Q: The target is recombination protein NinB from Roseobacteraceae: MPAIVRITDEATRARAKHWVNIAEPGVTVTFRKPSRTDDQNSKLWAMIGDIRKQKEKHGKDMAADVWKAVFMRACEHEVAFATGLDGEPFPIGFRSSQLSVSQMADLITFIIQWGDEVGIEWSKEAKA

The starting nanobody is: EVQLVESGGGLVQAGGSLRLSCVASGITFSLYSVAWYRQPPGNERDWVATITDPKTYYADSVKGRFTVSRDNAKNTLYLQMNSLEPEDTATYYCWDFNGNIWGQGTLVTVSS

This is the structural model for those sequences.
């Protein structure tokens, strides 16, 4: 999984410097301003992280990318059911980078509902 | 009522093969993700494999040896287990995301 650091304080700046210092030759480093989809992606991964840290509440130790695929598949089904197939379809391949802002919001909402049902305590990063 | 029933467990020698089945009733497997888990004696339940159509995912410990598949017409999830090792000894459970439920489990014992 690629390393992504949002510089918000001296600690995160130091973390970014560390990644640059240990990066192998040939690695690409990208600097850009945050976007709405970056914020949604950060929130998505934070929520999956919260779920994985709280395995005792649901009993499932799947990897983060597996959790994302499971949620995207379930959300796709729930959206299609709710809209009678009028809703915007999710892209094939279960990649969140291909979702619109609206589709990502639906996915985030779906995950929040699922996590609330199993008793997940959401971190500050997931609530942002 | 949603129910999952695992079967196909048993005693097998190391290096052998088994095929596990999980039959669902009251739910359609083809719409959601389903997974296999296992609980070794005296240990926590560990993830084995997940199928999310069209992709399958495996724990590192079983990659290349286990294959998860599903037969939508029979509403059945399968786990083909090859090259079995004593460390694979466990009760194997299927899990359905849609109902968020577990089956009763089927015991696999791999003797050395």
């Amino acid at each position: 999984m690629p390393a992504i650091v949002r510089i918000t304080d001296e600690a995160t700046r130091a973390r970014a410097k560390h990644w640059v210092n240990i990066a192998e030759p040939g690695v690409t480093v990208t600097f850009r301003k945050p976007s709405r989809t970056d914020d949604q992606n950060s929130k998505l991964w934070a929520m999956i992280g919260d779920i994985r840290k709280q395995k005792e509440k649901h009993g499932k130790d799947m990897a983060a990318d597996v959790w994302k695929a499971v949620f995207m598949r379930a959300c796709e089904h729930e959206v299609a059911f709710a809209t009678g197939l009028d809703g915007e379809p999710f892209p094939i391949g279960f990649r969140s980078s291909q979702l619109s802002v609206s589709q990502m919001a639906d996915l985030i909402t779906f995950i929040i509902q699922w996590g609330d049902e199993v008793g997940i305590e959401w971190s500050k990063e997931a609530k942002a | 009522e949603v129910q999952l029933v695992e079967s196909g467990g048993g005693l097998v020698q190391a290096g052998g093969s088994l095929r596990l089945s999980c039959v669902a009733s009251g739910i359609t497997f083809s719409l959601y993700s389903v997974a296999w888990y296992r609980q070794p004696p005296g240990n926590e339940r560990d993830w084995v494999a997940t199928i999310t159509d069209p992709k399958t995912y495996y724990a590192d410990s079983v990659k290349g040896r286990f294959t998860v598949s599903r037969d939508n017409a029979k509403n059945t999830l399968y786990l083909q287990m090859n090259s079995l090792e004593p460390e694979d000894t466990a009760t194997y459970y299927c899990w359905d995301f849609n109902g968020n439920i577990w089956g009763q489990g089927t015991l696999v014992t791999v003797s050395s």

All structures and outcomes here come from computation, not from experiment.

With each chain numbered sequentially, the first mutant changes binder Thr52 to Phe, Lys55 to Tyr and Phe97 to Tyr. How well does it bind?

A: Probably far less well than before. Originally, Thr52 in CDR2 rests on target Ala69 and Val70, and Phe97 in CDR3 sits among target Val70, Phe71, Ala74, Phe110 and Trp114. Binder Lys55 has no steady partner. The mutant cannot be placed reliably, so the cause is unclear. The start remains the template, the best design so far, on which the next mutant is built.

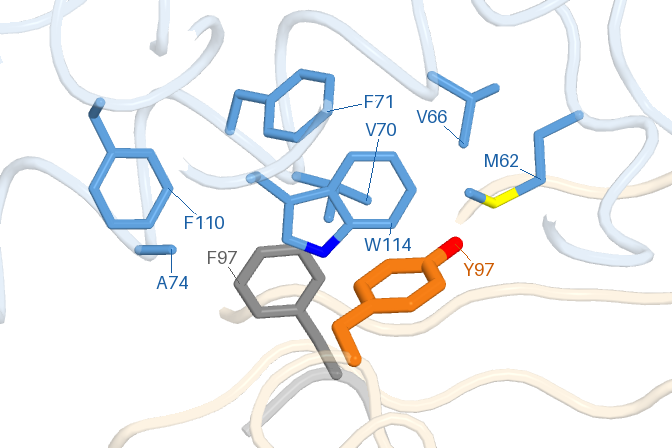
Phe97 to Tyr overlaid on the earlier pose, with the old side chain gray, the new one orange, and target residues including Val70 and Trp114 blue. The close-ups each come from a single predicted structure, whose polar contacts are dashed; the text counts only contacts that most of the models share.

Q: Is changing Tyr32 to Glu and Thr52 to Val harmful or helpful to the complex?

A: Helpful, the predictions say. In CDR1, Glu32 trades the tyrosine's contacts with target Ala74, His77 and Glu78 for packing against target Arg73. Val52 keeps target Ala69 and Val70 and adds Arg73 and Phe94, while binder Asp53 gains a backbone hydrogen bond to Arg73. An acid near arginine and a methyl replacing a hydroxyl on a nonpolar surface could each help. Both replacements enter the template.

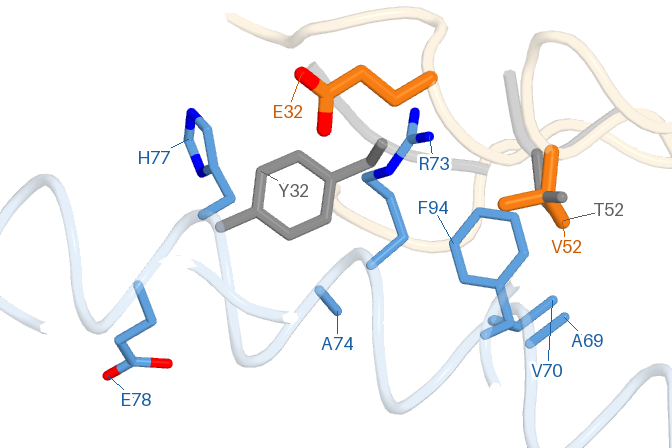
Thr52 to Val and Tyr32 to Glu, with target Val70, Arg73, His77 and Phe94.

Q: Does the binder bind better with Tyr57 to Phe, Phe97 to Pro and Asn98 to His?

A: No, it is predicted to be far worse. Phe57 still lies against target Val66 and Ala69, but Pro97 retains only Val70, His98 finds no lasting partner, and the binder shifts. Losing the aromatic ring at 97 is a plausible cause, though it is not isolated.

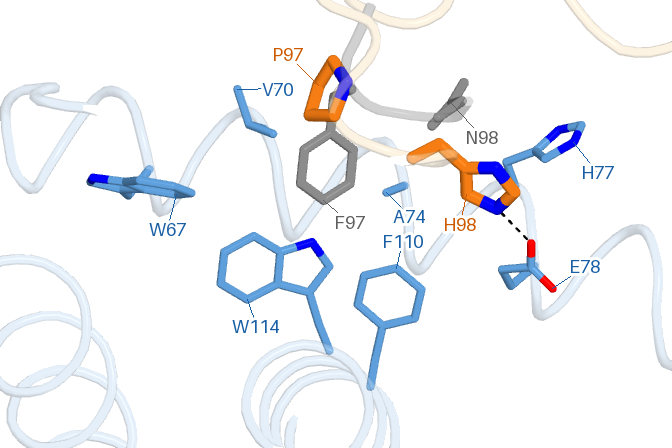
Phe97 to Pro and Asn98 to His, with target Val70, Ala74 and Trp114.

Q: After Val52 to Gly, Phe97 to Val and Asn100 to Val, how well does it bind?

A: Probably much less well, and no dependable pose emerges. The replacements shrink the nonpolar side chains flanking target Val70 and remove the amide of Asn100, a hydrogen-bond partner of target Lys60. Any of these could matter.

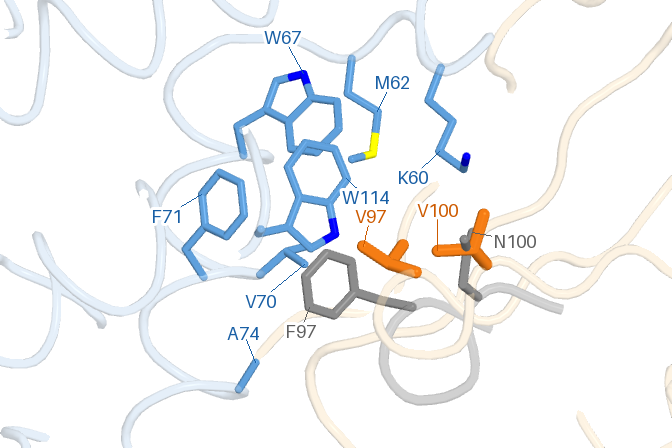
Phe97 to Val and Asn100 to Val overlaid on the earlier pose, with target Lys60, Val70 and Trp114.

Q: Do Pro54 to Asn and Phe97 to Tyr harm or help the complex?

A: They are predicted to harm it greatly. Asn54 loses proline's glancing contact with target Arg73. Tyr97 keeps target Val70, Ala74 and Trp114 but loses Phe71 and Phe110, suggesting that its hydroxyl suits this nonpolar patch poorly.

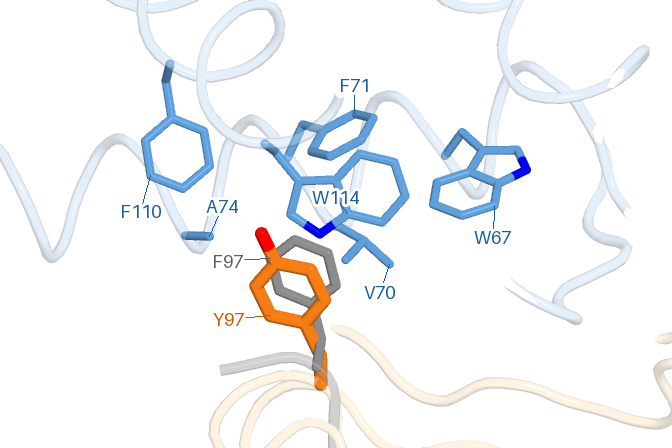
Phe97 to Tyr, with target Phe71, Phe110 and Trp114.

Q: Is binding better with Ser33 to Gly, Pro54 to Phe and Phe97 to Ser?

A: No, computed binding is far worse, with no trustworthy placement. Ser33 and Phe97 both touch target Val70 in the template, and smaller residues may leave it uncovered. The effect of added bulk at 54 cannot be separated out.

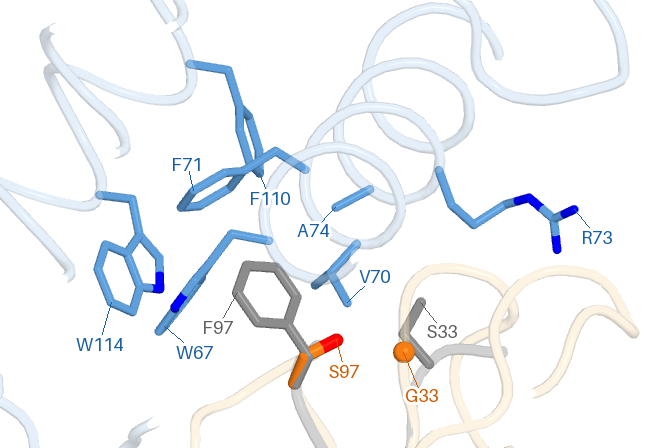
Phe97 to Ser and Ser33 to Gly overlaid on the earlier pose, with target Val70, Phe71 and Trp114.

Q: How well does it bind after Glu32 to Lys, Ser33 to Thr and Phe97 to Tyr?

A: Probably far less well. The pose is uncertain, but Lys32 would bring a positive charge toward target Arg73, Thr33 would add a methyl beside target Val70, and Tyr97 would again put a hydroxyl in the nonpolar patch.

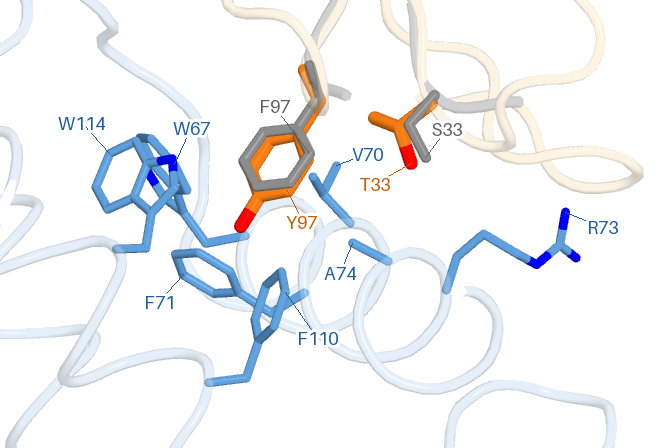
Phe97 to Tyr and Ser33 to Thr overlaid on the earlier pose, with target Val70, Arg73 and Phe110.

Q: Is Asp53 to Gly harmful or helpful?

A: Neither; it is predicted to be roughly neutral. The backbone hydrogen bond to target Arg73 fades to a faint contact, so that bond seems to contribute little here. The template keeps Asp53.

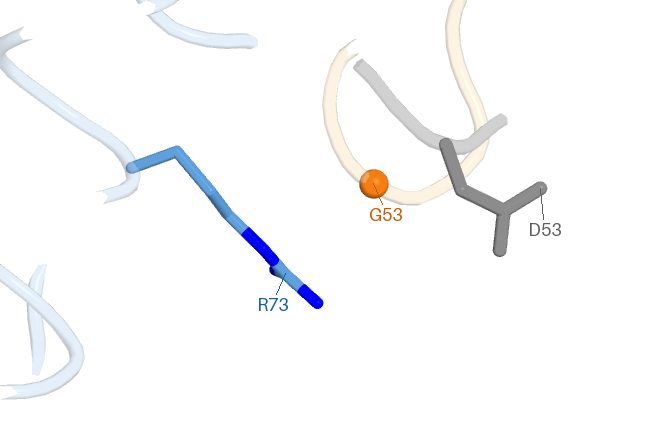
Asp53 to Gly, with target Arg73.

Q: Does it bind better with Ser33 to Phe and Phe97 to Ile?

A: No, it is expected to bind worse. The binder shifts, and position 33 leaves target Val70 for Arg73, Ala74 and His77. Ile97 holds target Val70 and Trp114, adding a backbone hydrogen bond to the latter, but loses Phe71, Ala74 and Phe110. The gains apparently fail to cover the losses.

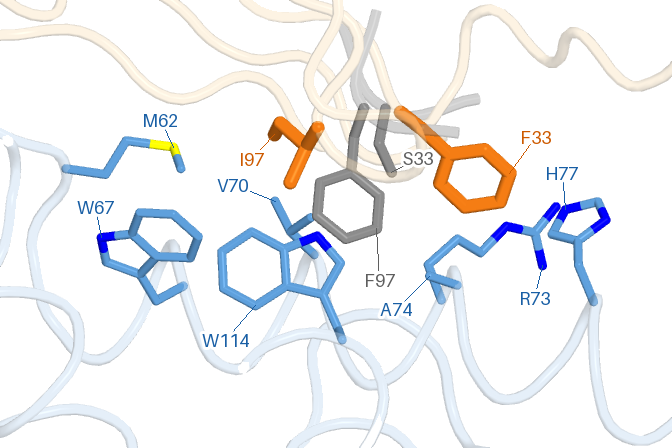
Phe97 to Ile and Ser33 to Phe, with target Val70, Arg73, His77 and Trp114.

Q: After Phe29 to Tyr and Val52 to Ala, how well does it bind?

A: Probably less well than before. Neither residue at 29 steadily engages the target. Ala52 reaches target Ala69 and Val70 but no longer Arg73 or Phe94, so the shorter side chain is the likelier cause.

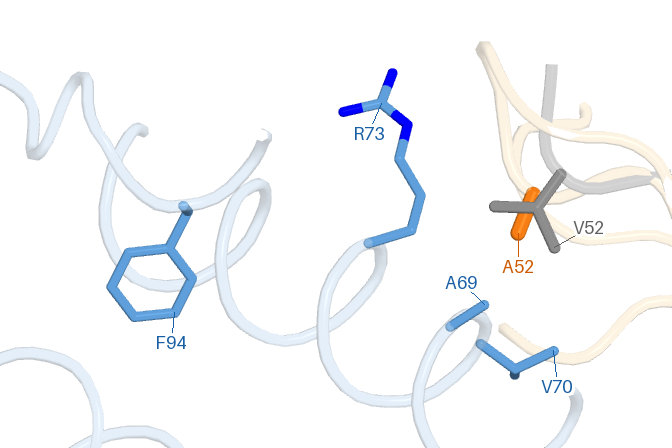
Val52 to Ala, with target Ala69, Val70, Arg73 and Phe94.

Q: Is Pro54 to Asp harmful or helpful to the complex?

A: Helpful, as modelled. Proline only grazes target Arg73, and Asp54 has no steady contact at all. However, neighbouring Asp53 exchanges its backbone hydrogen bond for packing and a salt bridge with Arg73, while Val52 loses target Phe94. The benefit may be indirect, through loop shape or extra negative charge. That bridge also appears in the poor mutant carrying Asn54 and Tyr97, so it guarantees nothing. Asp54 joins the template.

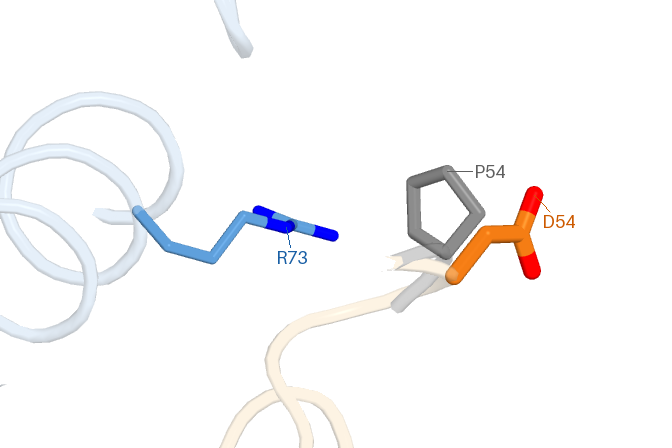
Pro54 to Asp, with target Arg73.

Q: Is binding better with binder Ser33 to Asp and Lys55 to Arg?

A: No, it is predicted to be much worse, without a reliable pose. Ser33 lies against target Val70, whereas binder Lys55 only brushes target Gly93. Burying a charge against valine could be costly, although Arg55 may share the blame.

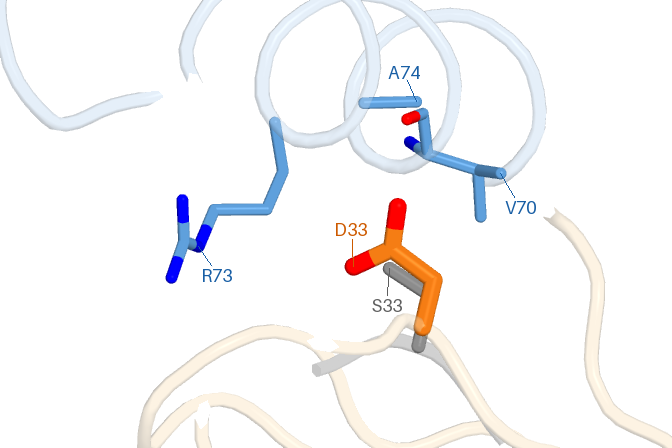
Ser33 to Asp, with target Val70, Arg73 and Ala74.

Q: How well does it bind after Thr50 to Phe, Trp95 to Glu and Phe97 to Ile?

A: Probably far less well. In the template, Thr50 meets target Met62 and Val66, and Trp95 meets target Lys60 and Met62. Crowding at 50, charge at 95 or the missing ring at 97 could be responsible, but the modelled complex is too uncertain to tell.

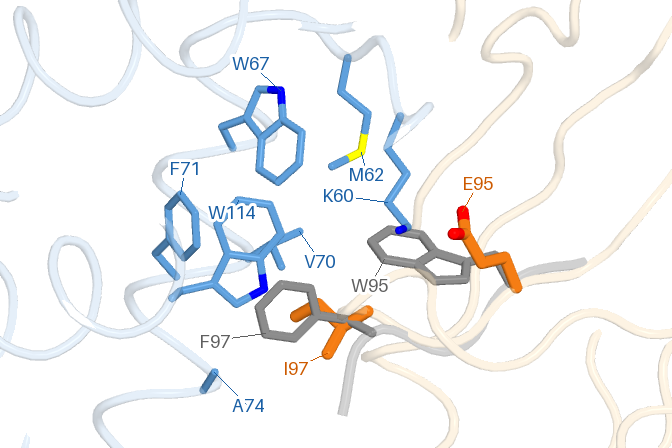
Phe97 to Ile and Trp95 to Glu overlaid on the earlier pose, with target Lys60, Met62 and Val70.

Q: Does Tyr57 to Arg harm or help?

A: It is predicted to do severe harm. The tyrosine in CDR2 covers target Val66 and Ala69, and this replacement alone leaves no convincing pose. That nonpolar stretch of helix probably prefers a ring to a flexible, charged chain.

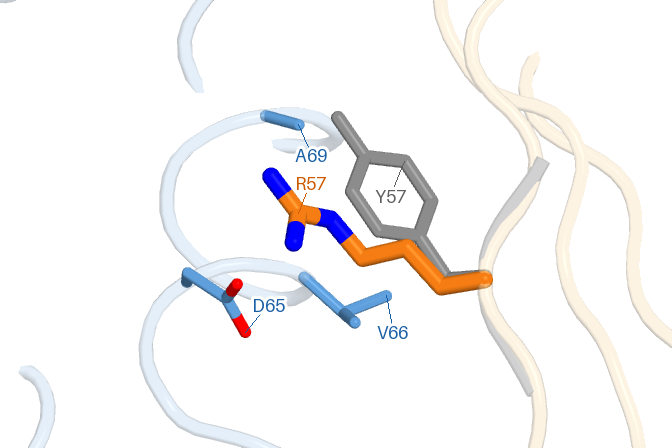
Tyr57 to Arg overlaid on the earlier pose, with target Asp65, Val66 and Ala69.

Q: Does it bind better with Tyr57 to His, Phe97 to Tyr and Asn98 to Pro?

A: No, far worse by prediction, and its placement is doubtful. The rings facing target Val66 and Val70 both become more polar, and proline may distort CDR3. Their individual effects are unresolved.

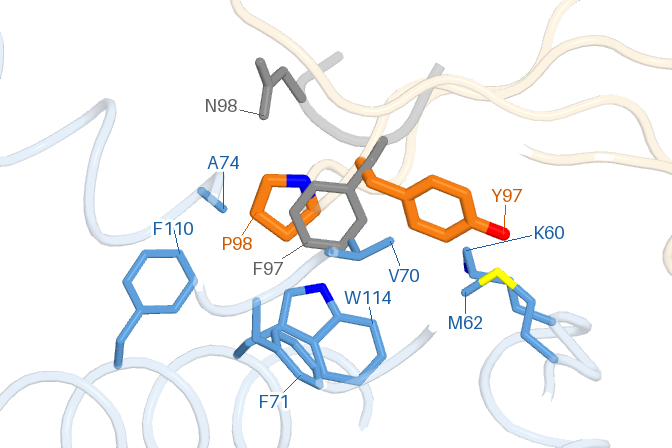
Phe97 to Tyr and Asn98 to Pro, with target Val70, Ala74 and Trp114.

Q: After Ser33 to Ile, Trp95 to Asn and Asn98 to Thr, how well does it bind?

A: Probably better than before. Ile33 extends beyond target Val70 to Arg73 and Ala74. Asn95 gives up tryptophan's packing and only skims target Lys60, which Phe97 now reaches, and Thr98 has no steady partner. Binder Trp47 regains a backbone hydrogen bond to target Asp61, while Glu32 loses target His77. Fuller nonpolar coverage of the helix may explain the gain, but no single replacement can be credited. All three enter the template.

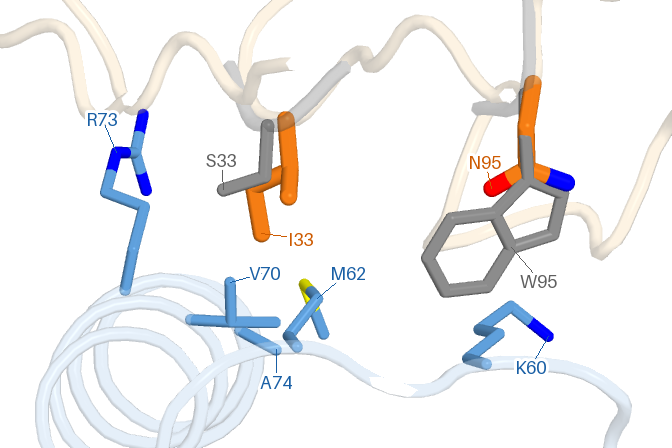
Ser33 to Ile and Trp95 to Asn, with target Lys60, Val70, Arg73 and Ala74.

Q: Are Glu32 to Met, Asp53 to Gly and Phe97 to Ile harmful or helpful?

A: Harmful, according to the predictions. In this template both acids form salt bridges with target Arg73, and these disappear. Ile97 keeps target Lys60 and Val70 and adds Met62, but loses the aromatic Trp67, Phe71 and Trp114. Either loss could matter, since the earlier neutral result for Gly53 comes from a template lacking that residue's salt bridge.

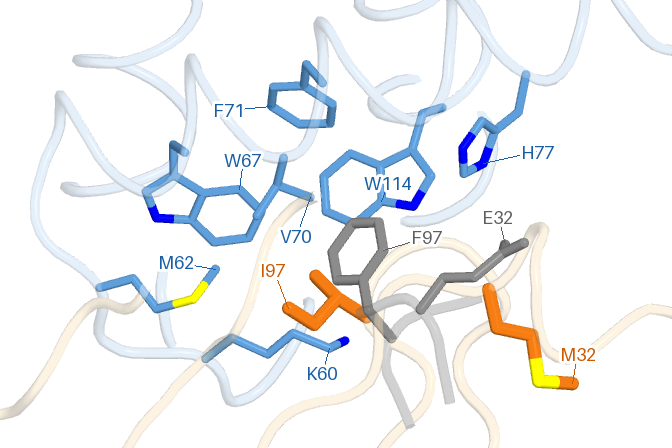
Phe97 to Ile and Glu32 to Met, with target Trp67, Phe71, His77 and Trp114.

Q: Does the binder bind better with Thr50 to Tyr?

A: No, predicted binding is far worse. Threonine fits against target Met62 and Val66, whereas tyrosine yields no credible arrangement. There is probably too little room for a ring, which also fits the mutant containing Phe50.

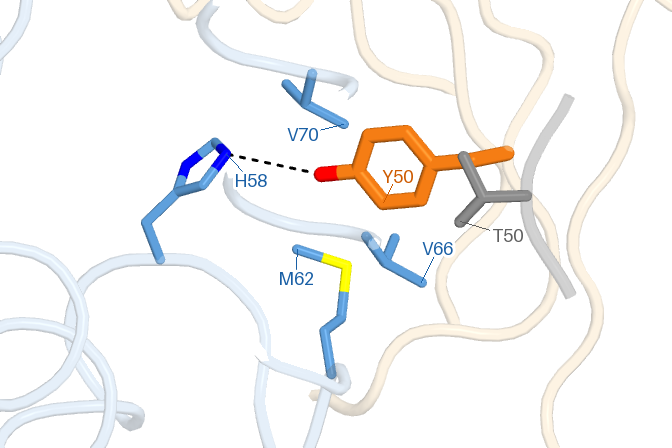
Thr50 to Tyr, with target Met62 and Val66.

Q: How well does it bind after Tyr57 to Lys and Phe97 to Glu?

A: Probably much less well. The binder adopts a different pose, with Lys57 leaving target Val66 and Ala69 to pair with Asp61. Glu97 pairs with target Lys55 and Lys60 but loses Val70 and Phe71. These salt bridges seem a poor substitute for nonpolar packing.

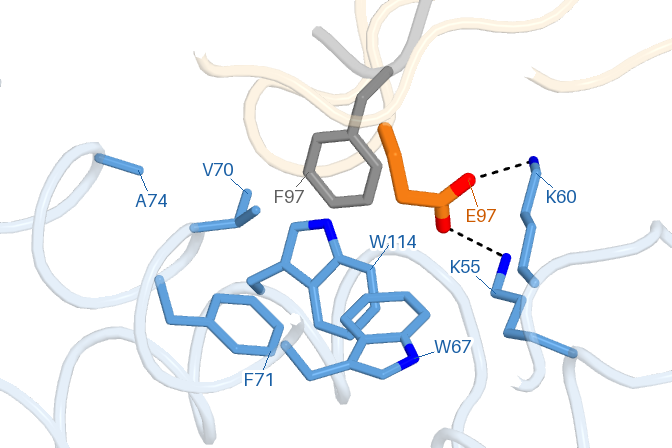
Phe97 to Glu, with target Lys55, Lys60, Trp67 and Trp114.

Q: Which design is best overall?

A: The template carrying Glu32, Ile33, Val52, Asp54, Asn95 and Thr98. It is predicted to bind far better than the start, with a confidently modelled interface. Its sequence is: EVQLVESGGGLVQAGGSLRLSCVASGITFSLEIVAWYRQPPGNERDWVATIVDDKTYYADSVKGRFTVSRDNAKNTLYLQMNSLEPEDTATYYCNDFTGNIWGQGTLVTVSS

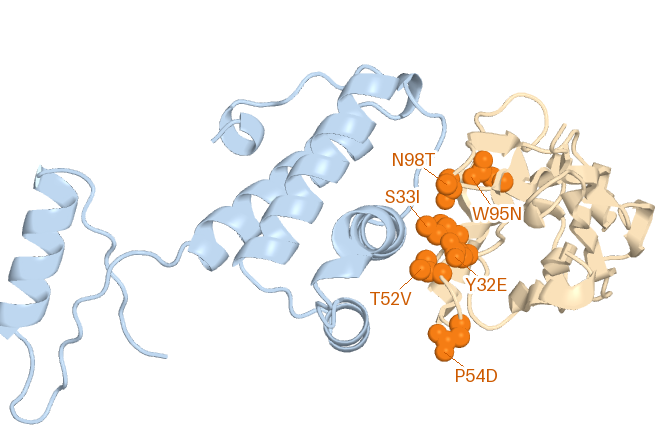
The final complex, with the target pale blue, the binder pale orange and side chains that differ from the start as orange spheres.

Q: What does this target want from a binder?

A: The predictions favor nonpolar coverage of the target helix from Val66 to Ala74: phenylalanine at binder position 97, tyrosine at 57, branched aliphatic residues at 33 and 52, and a compact threonine at 50. They also favor acids around target Arg73, with Glu32 and Asp53 forming salt bridges and Asp54 perhaps helping indirectly. Binder Tyr37, Trp47, Asn100 and Trp102 hold the target loop from Lys60 to Met62, and Glu44 pairs with target Lys55.

They disfavor a ring at 50, a positive charge at 57, and possibly a charge at 33 or a smaller residue at 52. Every mutant replacing Phe97 is predicted to bind worse, always alongside other replacements, so keeping that ring is the safest reading.